Q: The target is a MoaD/ThiS family protein from Candidatus Methanosuratincola sp.

Target sequence: MKVRVTYMAVLRGVSEIPEREIEFNGSTLGDLVEFLRATEPAALKSRMFDESSRMRADIVVFINDADSMLTGGMAAPLKDGDEVVFLPSVHGG

Starting nanobody, numbered sequentially along its chain: QVQLVESGGGVVQAGGSLRLSCAASGSTIRIHAMAWYRQAPGNVRRLVAAITTKDNDINYEDSVRGRFTISRDNAENTVSLQMNSLKPEDTAIYYCNVIYLSEGSPIGRTSWGQGTQVTVSS

In silico complex, binder last:
Amino acid sequence: MKVRVTYMAVLRGVSEIPEREIEFNGSTLGDLVEFLRATEPAALKSRMFDESSRMRADIVVFINDADSMLTGGMAAPLKDGDEVVFLPSVHGG
Amino acid sequence: QVQLVESGGGVVQAGGSLRLSCAASGSTIRIHAMAWYRQAPGNVRRLVAAITTKDNDINYEDSVRGRFTISRDNAENTVSLQMNSLKPEDTAIYYCNVIYLSEGSPIGRTSWGQGTQVTVSS
């Protein structure tokens, strides 16, 4: 499966490559997130994930401009060509 | 644009060792991360080990920790996986994976190897 990934706001600032085409083996947002977590430097991982490797609650993930929580969170299905955007919330502080 | 050449797979008895190697070639000058994944029959492709190039952060799947070692050589375009104490459940196709940025491109890309079979007999 191939998707476009974009890191926004503070995640963009700590990402070496904030925009990517990702080819991975999986079908859900959770599968994509595990792929990304395995291949990111510590600075980005510390901004996206807590010490239990769960995504921080202030990160909103959009799949084709729709909040992924509306389609299942980490279980949300992905399709070839989807655009996935990781955006930290400014009010989640 | 990046080509991957995998080597080192084969058949080995339980308790034995294999070393996989993957060389990335092409016009790529910035490799972000290199990894090994594996896929057993009927299963999804799963991470075995990954290493990032900026800070050499290493991640292992729990089942291989202490038995497998991922490393990059001084050329920074080759990743190896030393697999010790092999078990029948390690039998899978092993895939090399690279995340990279080509010179002149603002968009990162992934590349996957063709896979190399590792078979561990009891």

A: All the structures and binding changes here are computational predictions, not measurements.

Q: What happens when the nanobody's CDR3 loop takes two mutations, leucine 101 to asparagine and threonine 110 to aspartate?

A: Predicted binding is much weaker, so the starting nanobody remains the working design. Its Leu101 rests against target Ile17, while Thr110 lies against target Ile22 and Phe35 and hydrogen-bonds to the backbone of Glu23. The variant cannot be placed reliably, so its contacts are unknown, but polar replacements may suit these greasy surfaces poorly.

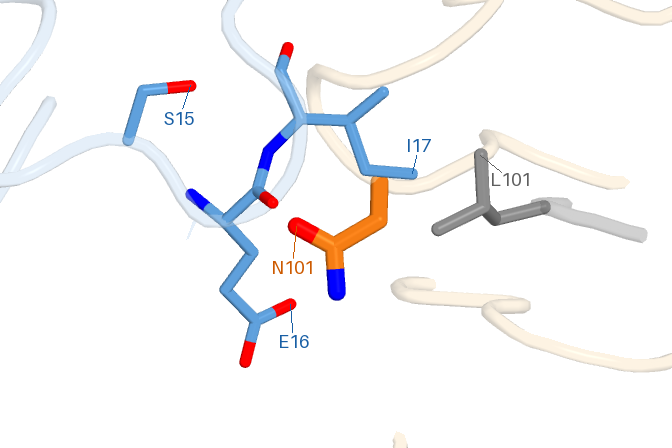
Leucine 101 to asparagine, overlaid on the earlier pose, with the old side chain gray, the new one orange and target Ser15, Glu16 and Ile17 blue. Here and below, any dashes link polar atoms that lie close in one sampled model; the description keeps to bonds found in a majority of the models.

Q: What about proline 106 to threonine, again with threonine 110 to aspartate?

A: This variant is also predicted to bind much worse. Binder Pro106 only grazes target Glu19, and no dependable complex emerges after the change. Suspicion falls on the shared Asp110, which would bring a charge up to target Ile22 and Phe35.

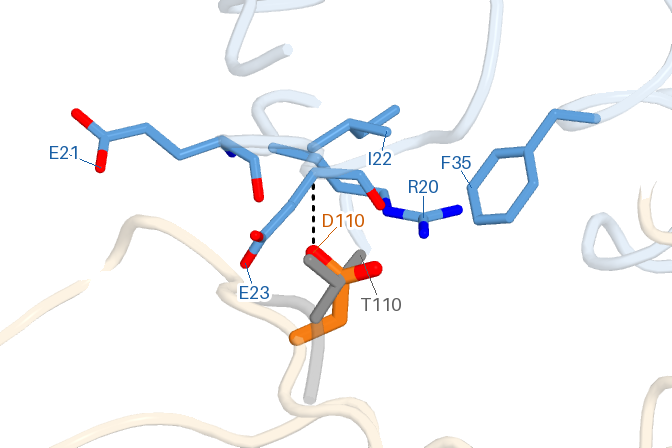
Threonine 110 to aspartate, near target Glu21, Ile22, Glu23 and Phe35.

Q: And lysine 54 to glutamate with isoleucine 99 to leucine?

A: Predicted binding is stronger, and both mutations enter the working design. In CDR3, Ile99 touches target Phe35 and Thr39, whereas the differently branched Leu99 meets Ile17 and Arg20. In CDR2, Lys54 leans on target Glu16; Glu54 touches Pro41 but sits near Glu16's like charge. Binder His32 also loses its contacts with target Arg20 and its hydrogen bond to Glu40. The new packing may outweigh these costs, though neither mutation can be credited alone.

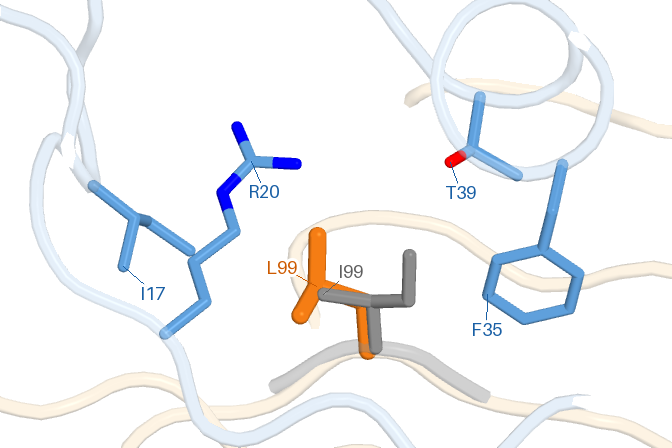
Isoleucine 99 to leucine, among target Ile17, Arg20, Phe35 and Thr39.

Q: How does arginine 30 to asparagine fare with glycine 108 to tryptophan?

A: The variant is expected to be a much weaker binder. Binder Arg30 forms a salt bridge with target Glu16, and the backbone of Gly108 hydrogen-bonds to those of target Glu19 and Glu21. The new arrangement is uncertain, but asparagine lacks the charge, and tryptophan may be too bulky for such close backbone pairing.

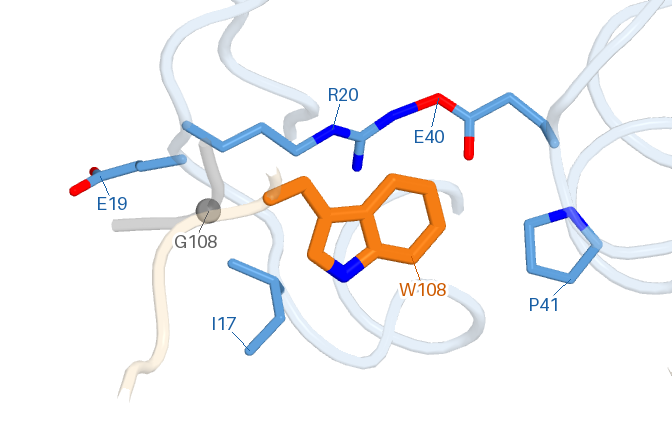
Glycine 108 to tryptophan, with target Ile17, Glu19 and Arg20.

Q: Suppose we change alanine 33 to asparagine and arginine 109 to valine?

A: Predicted binding becomes much weaker. Where Ala33 sits against target Thr39, Asn33 hydrogen-bonds to its backbone. Val109, however, hardly reaches target Glu21, the salt-bridge partner of Arg109, and binder Asn97 comes away from target Phe35. The added hydrogen bond apparently does not repay these losses.

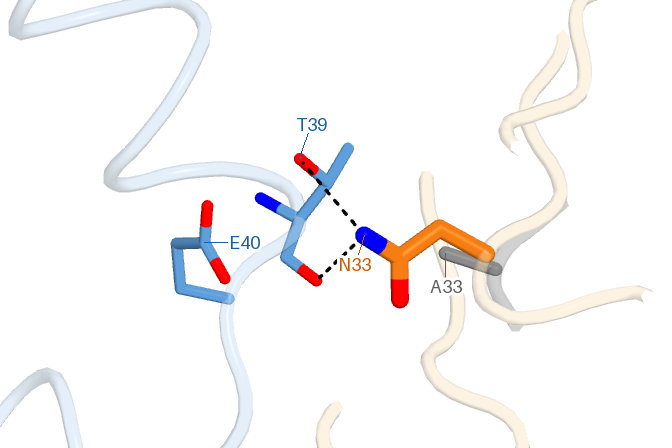
Alanine 33 to asparagine, beside target Thr39 and Glu40.

Q: What comes of aspartate 57 to serine with proline 106 to threonine?

A: This pair is predicted to bind better and joins the working design. The contacts do not explain why. Ser57 gives up Asp57's salt bridge to target Lys45 and merely brushes Glu40 and Pro41, while Thr106 grazes target Glu19 as proline does. The salt bridge between binder Arg30 and target Glu16 disappears too.

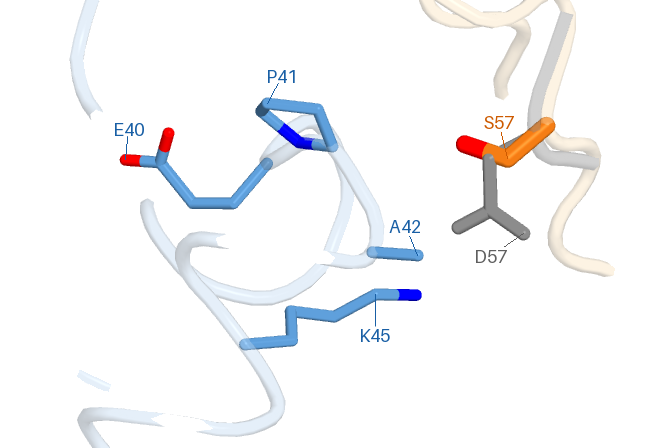
Aspartate 57 to serine, near target Glu40, Pro41, Ala42 and Lys45.

Q: How about alanine 33 to aspartate and arginine 109 to lysine?

A: That is expected to be a much weaker binder, with no trustworthy placement on the target. Lysine keeps the charge that Arg109 offers target Glu21, though with a different reach. Asp33 would replace a small contact on target Thr39 with an acid near Glu40, which seems the likelier problem.

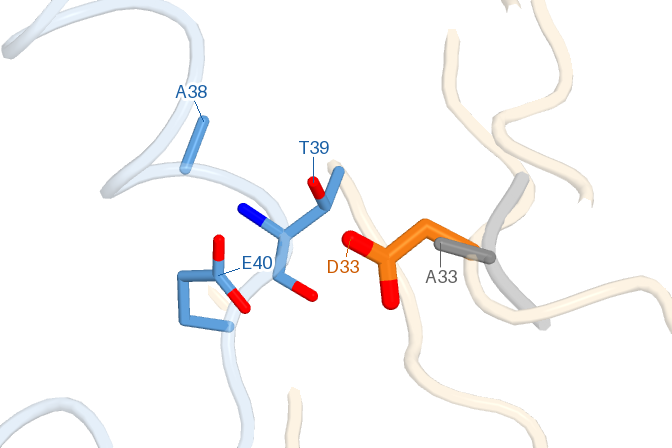
Alanine 33 to aspartate, overlaid on the earlier pose beside target Ala38, Thr39 and Glu40.

Q: And alanine 35 to tyrosine with glutamate 54 to methionine?

A: The variant is predicted to bind much worse. Met54 keeps the contacts with target Glu16 and Pro41 without the like charge. Tyr35 presses on target Thr39, which Ala35 scarcely reaches, but binder Ala33, Tyr37 and Arg45 lose target Thr39, Phe35 and Asn25, respectively. The large ring may wedge the surfaces apart, despite new contacts from binder Asn59 and Trp112.

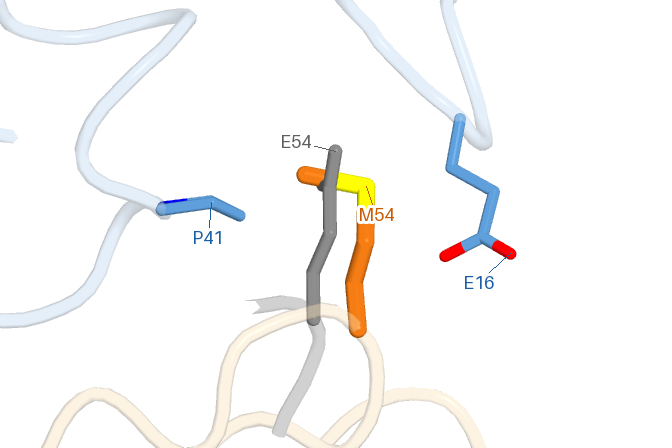
Glutamate 54 to methionine, with target Glu16 and Pro41.

Q: What does histidine 32 to tyrosine do alongside threonine 110 to aspartate?

A: Predicted binding is far weaker, and the complex is too uncertain to read. In the working design, His32 hydrogen-bonds to target Glu16 and touches Ile17, while Thr110 pairs backbones with target Glu21 and covers Ile22 and Phe35. Tyrosine could crowd its site, but Asp110 is the recurring suspect.

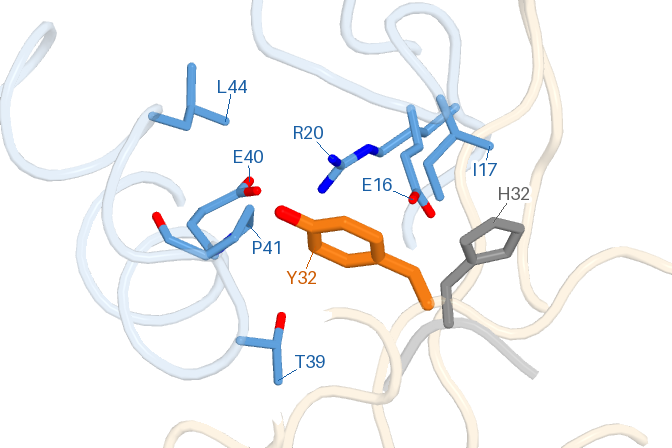
Histidine 32 to tyrosine, overlaid on the earlier pose among target Glu16, Ile17, Arg20 and Pro41.

Q: What if isoleucine 107 to tryptophan accompanies threonine 110 to aspartate?

A: Again the variant is predicted to bind much worse, without a reliable structure. Binder Ile107 fits against target Arg4, Glu19 and Arg20, where tryptophan may be too large. Asp110 has now fared badly with four different partners, which implicates it without isolating it.

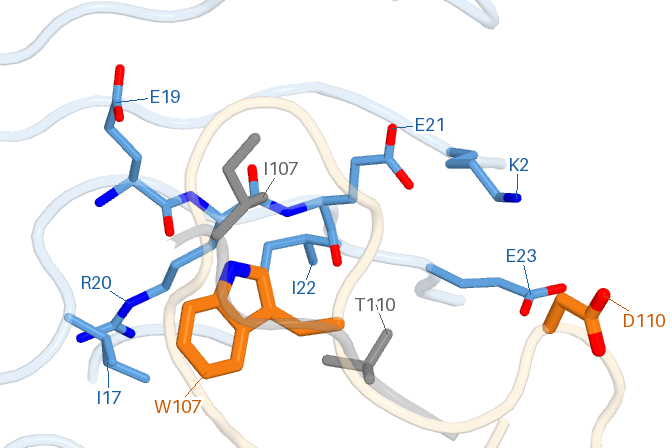
Isoleucine 107 to tryptophan and threonine 110 to aspartate, overlaid on the earlier pose along target Glu19 to Glu23.

Q: How do serine 57 to threonine and leucine 99 to valine compare with the working design?

A: They give much weaker predicted binding. Thr57, like serine, only skims the target around Glu40 and Pro41. Val99 leaves target Ile17 and Arg20 for Phe35 and Thr39, the partners of the original isoleucine. Binder His32 gains hydrogen bonds to target Thr39 and Glu40, while binder Thr52 loses its bond to Thr39. Valine and isoleucine both branch next to the backbone, a shape that may fit less well here.

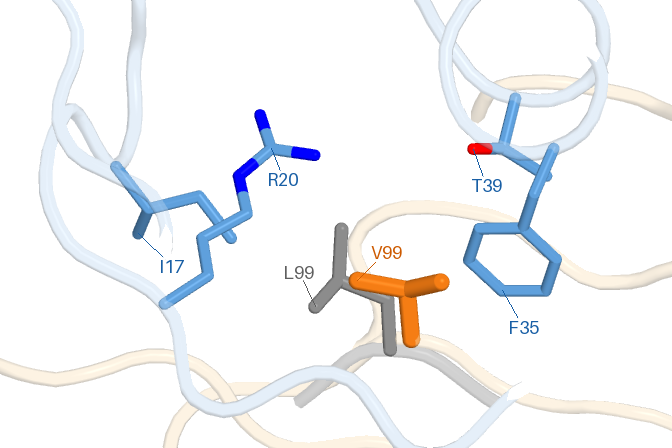
Leucine 99 to valine, among target Ile17, Arg20, Phe35 and Thr39.

Q: What about isoleucine 107 to alanine with glycine 108 to glutamate?

A: This is expected to be a far weaker binder, and its position on the target is unresolved. Alanine would remove most of the side chain lying against target Arg4, Glu19 and Arg20. Glu108 would put an acid where glycine pairs with the backbones of target Glu19 and Glu21, plausibly causing both crowding and repulsion.

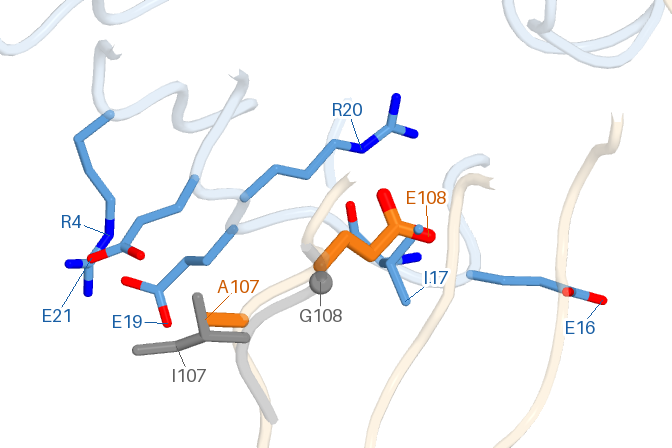
Isoleucine 107 to alanine and glycine 108 to glutamate, overlaid on the earlier pose near target Arg4, Glu19, Arg20 and Glu21.

Q: In CDR2, what follows from threonine 52 to leucine and aspartate 55 to tyrosine?

A: Predicted binding is much weaker. Leu52 still touches target Thr39 and Pro41 but lacks threonine's hydrogen bond to the Thr39 backbone. Tyr55 bonds to target Glu16, abandoning aspartate's hold on Pro41 and the Ala42 backbone. Binder Glu54 loses its packing too. New hydrogen bonds from binder Asn59 to target Ala38 and Lys45 seem not to compensate.

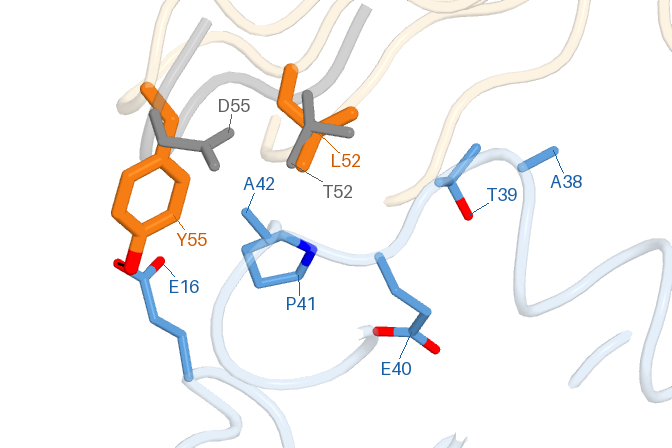
Threonine 52 to leucine and aspartate 55 to tyrosine, with target Glu16, Thr39, Pro41 and Ala42.

Q: In the same loop, what about threonine 53 to valine and asparagine 56 to glycine?

A: The variant is expected to be a stronger binder and becomes the working design. Neither position keeps a steady contact with the target, before or after. Glycine might ease the loop's turn and help its neighbours settle, but that is conjecture.

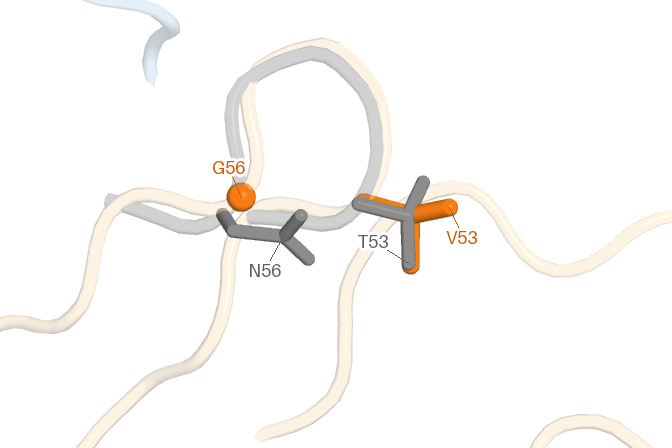
Threonine 53 to valine and asparagine 56 to glycine, with no target residue near enough to show.

Q: And glutamate 54 to arginine with leucine 101 to asparagine?

A: It is predicted to bind worse. Arg54 removes the like charge beside target Glu16 and still touches it, but loses Pro41. Asn101 stays against target Ile17, offering a more polar surface than leucine. Binder Leu99 loses target Ile17 and binder Thr52 stops packing against Thr39, although binder Ile107 gains Glu21. Poorer packing may outweigh the better charge match.

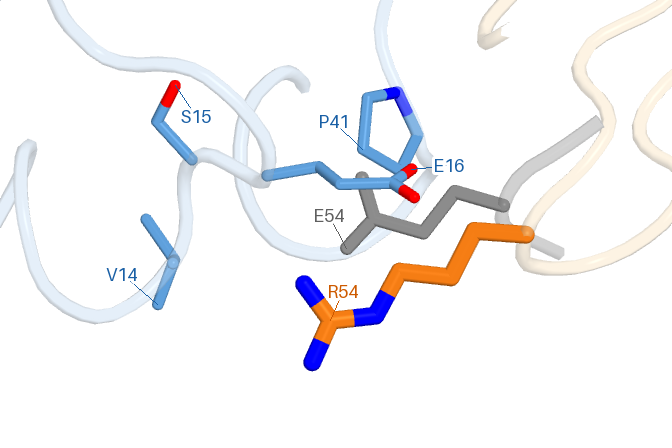
Glutamate 54 to arginine, near target Val14, Ser15, Glu16 and Pro41.

Q: What is the effect of serine 57 to aspartate plus asparagine 59 to aspartate?

A: Predicted binding is weaker. Asp57 replaces a glancing contact with a salt bridge to target Lys45, and Asp59 trades a hydrogen bond to the target's Ala38 backbone for a salt bridge to Arg37. Binder Ala50 also gains contact with Ala38. These contacts do not account for the outcome, though exposed salt bridges often yield little because water competes for the charges.

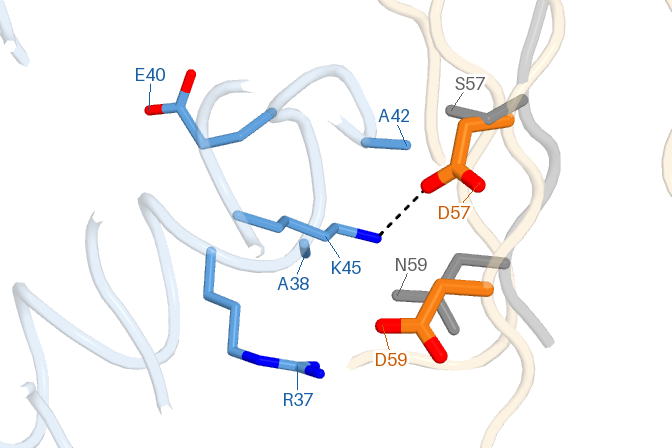
Serine 57 to aspartate and asparagine 59 to aspartate, with target Arg37, Ala38 and Lys45.

Q: How does leucine 99 to isoleucine fare with threonine 106 to aspartate?

A: The result is expected to be a weaker binder. Ile99 shifts from target Ile17 and Arg20 back to Phe35 and Thr39, while Asp106 stays marginal, near the like-charged target Glu19. Binder Arg30 and His32 gain contacts, and Glu54 stops packing against target Glu16. This fits a preference for Leu99, although Asp106 may contribute.

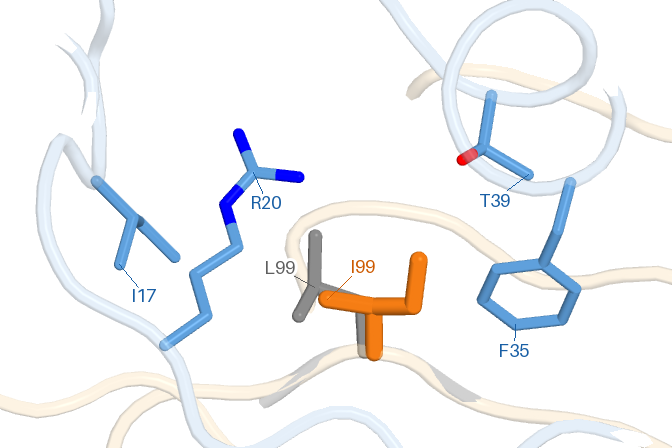
Leucine 99 to isoleucine, among target Ile17, Arg20, Phe35 and Thr39.

Q: What about histidine 32 to phenylalanine with leucine 101 to glutamine?

A: Predicted binding is essentially unchanged, so neither mutation is kept. Phe32 replaces the hydrogen bond to target Glu16 with packing and still touches Ile17, while Gln101 nearly loses leucine's contact with Ile17. Both changes may be tolerated, or their effects may cancel.

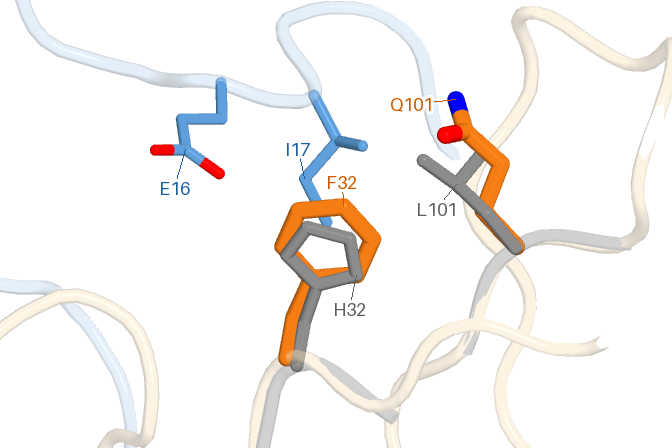
Histidine 32 to phenylalanine and leucine 101 to glutamine, beside target Glu16 and Ile17.

Q: Which design is best overall?

A: It is the working design carrying threonine 53 to valine, lysine 54 to glutamate, asparagine 56 to glycine, aspartate 57 to serine, isoleucine 99 to leucine and proline 106 to threonine. It is predicted to bind much better than the start, with a confidently modelled interface.

Final sequence: QVQLVESGGGVVQAGGSLRLSCAASGSTIRIHAMAWYRQAPGNVRRLVAAITVEDGSINYEDSVRGRFTISRDNAENTVSLQMNSLKPEDTAIYYCNVLYLSEGSTIGRTSWGQGTQVTVSS

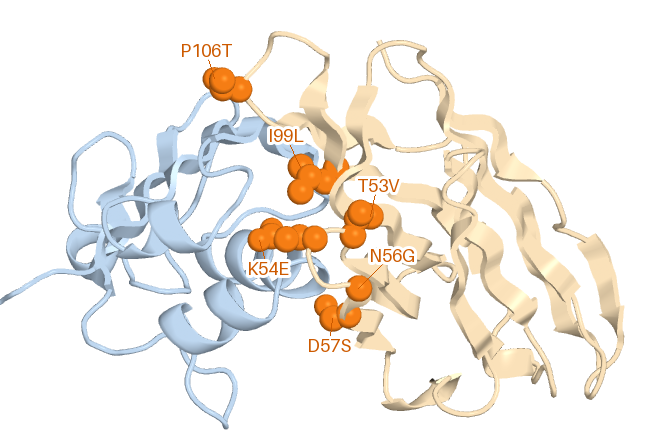
The whole final complex, with the target pale blue, the binder pale orange and the mutated side chains as orange spheres.

Q: What does this target want from a binder?

A: The predictions favor a CDR3 that pairs with the target backbone from Glu19 to Glu23, using a medium-sized hydrophobic residue at 107, glycine at 108, arginine at 109 for target Glu21, and an uncharged threonine at 110. They favor leucine at 99 against target Ile17 and Arg20, while binder Tyr37, Asn97, Thr110 and Trp112 cover target Phe35.

Around target Ala38 to Ala42, they favor small binder residues at 33 and 35, and short polar ones at 52, 55 and 59 that hydrogen-bond to the target backbone. Binder positions 32 and 101 appear to allow some variation.

They argue against acids at binder positions 33, 108 and 110, bulk at 35 and 108, and adding salt bridges for their own sake. Because every variant carries two mutations, each single-position preference remains an inference.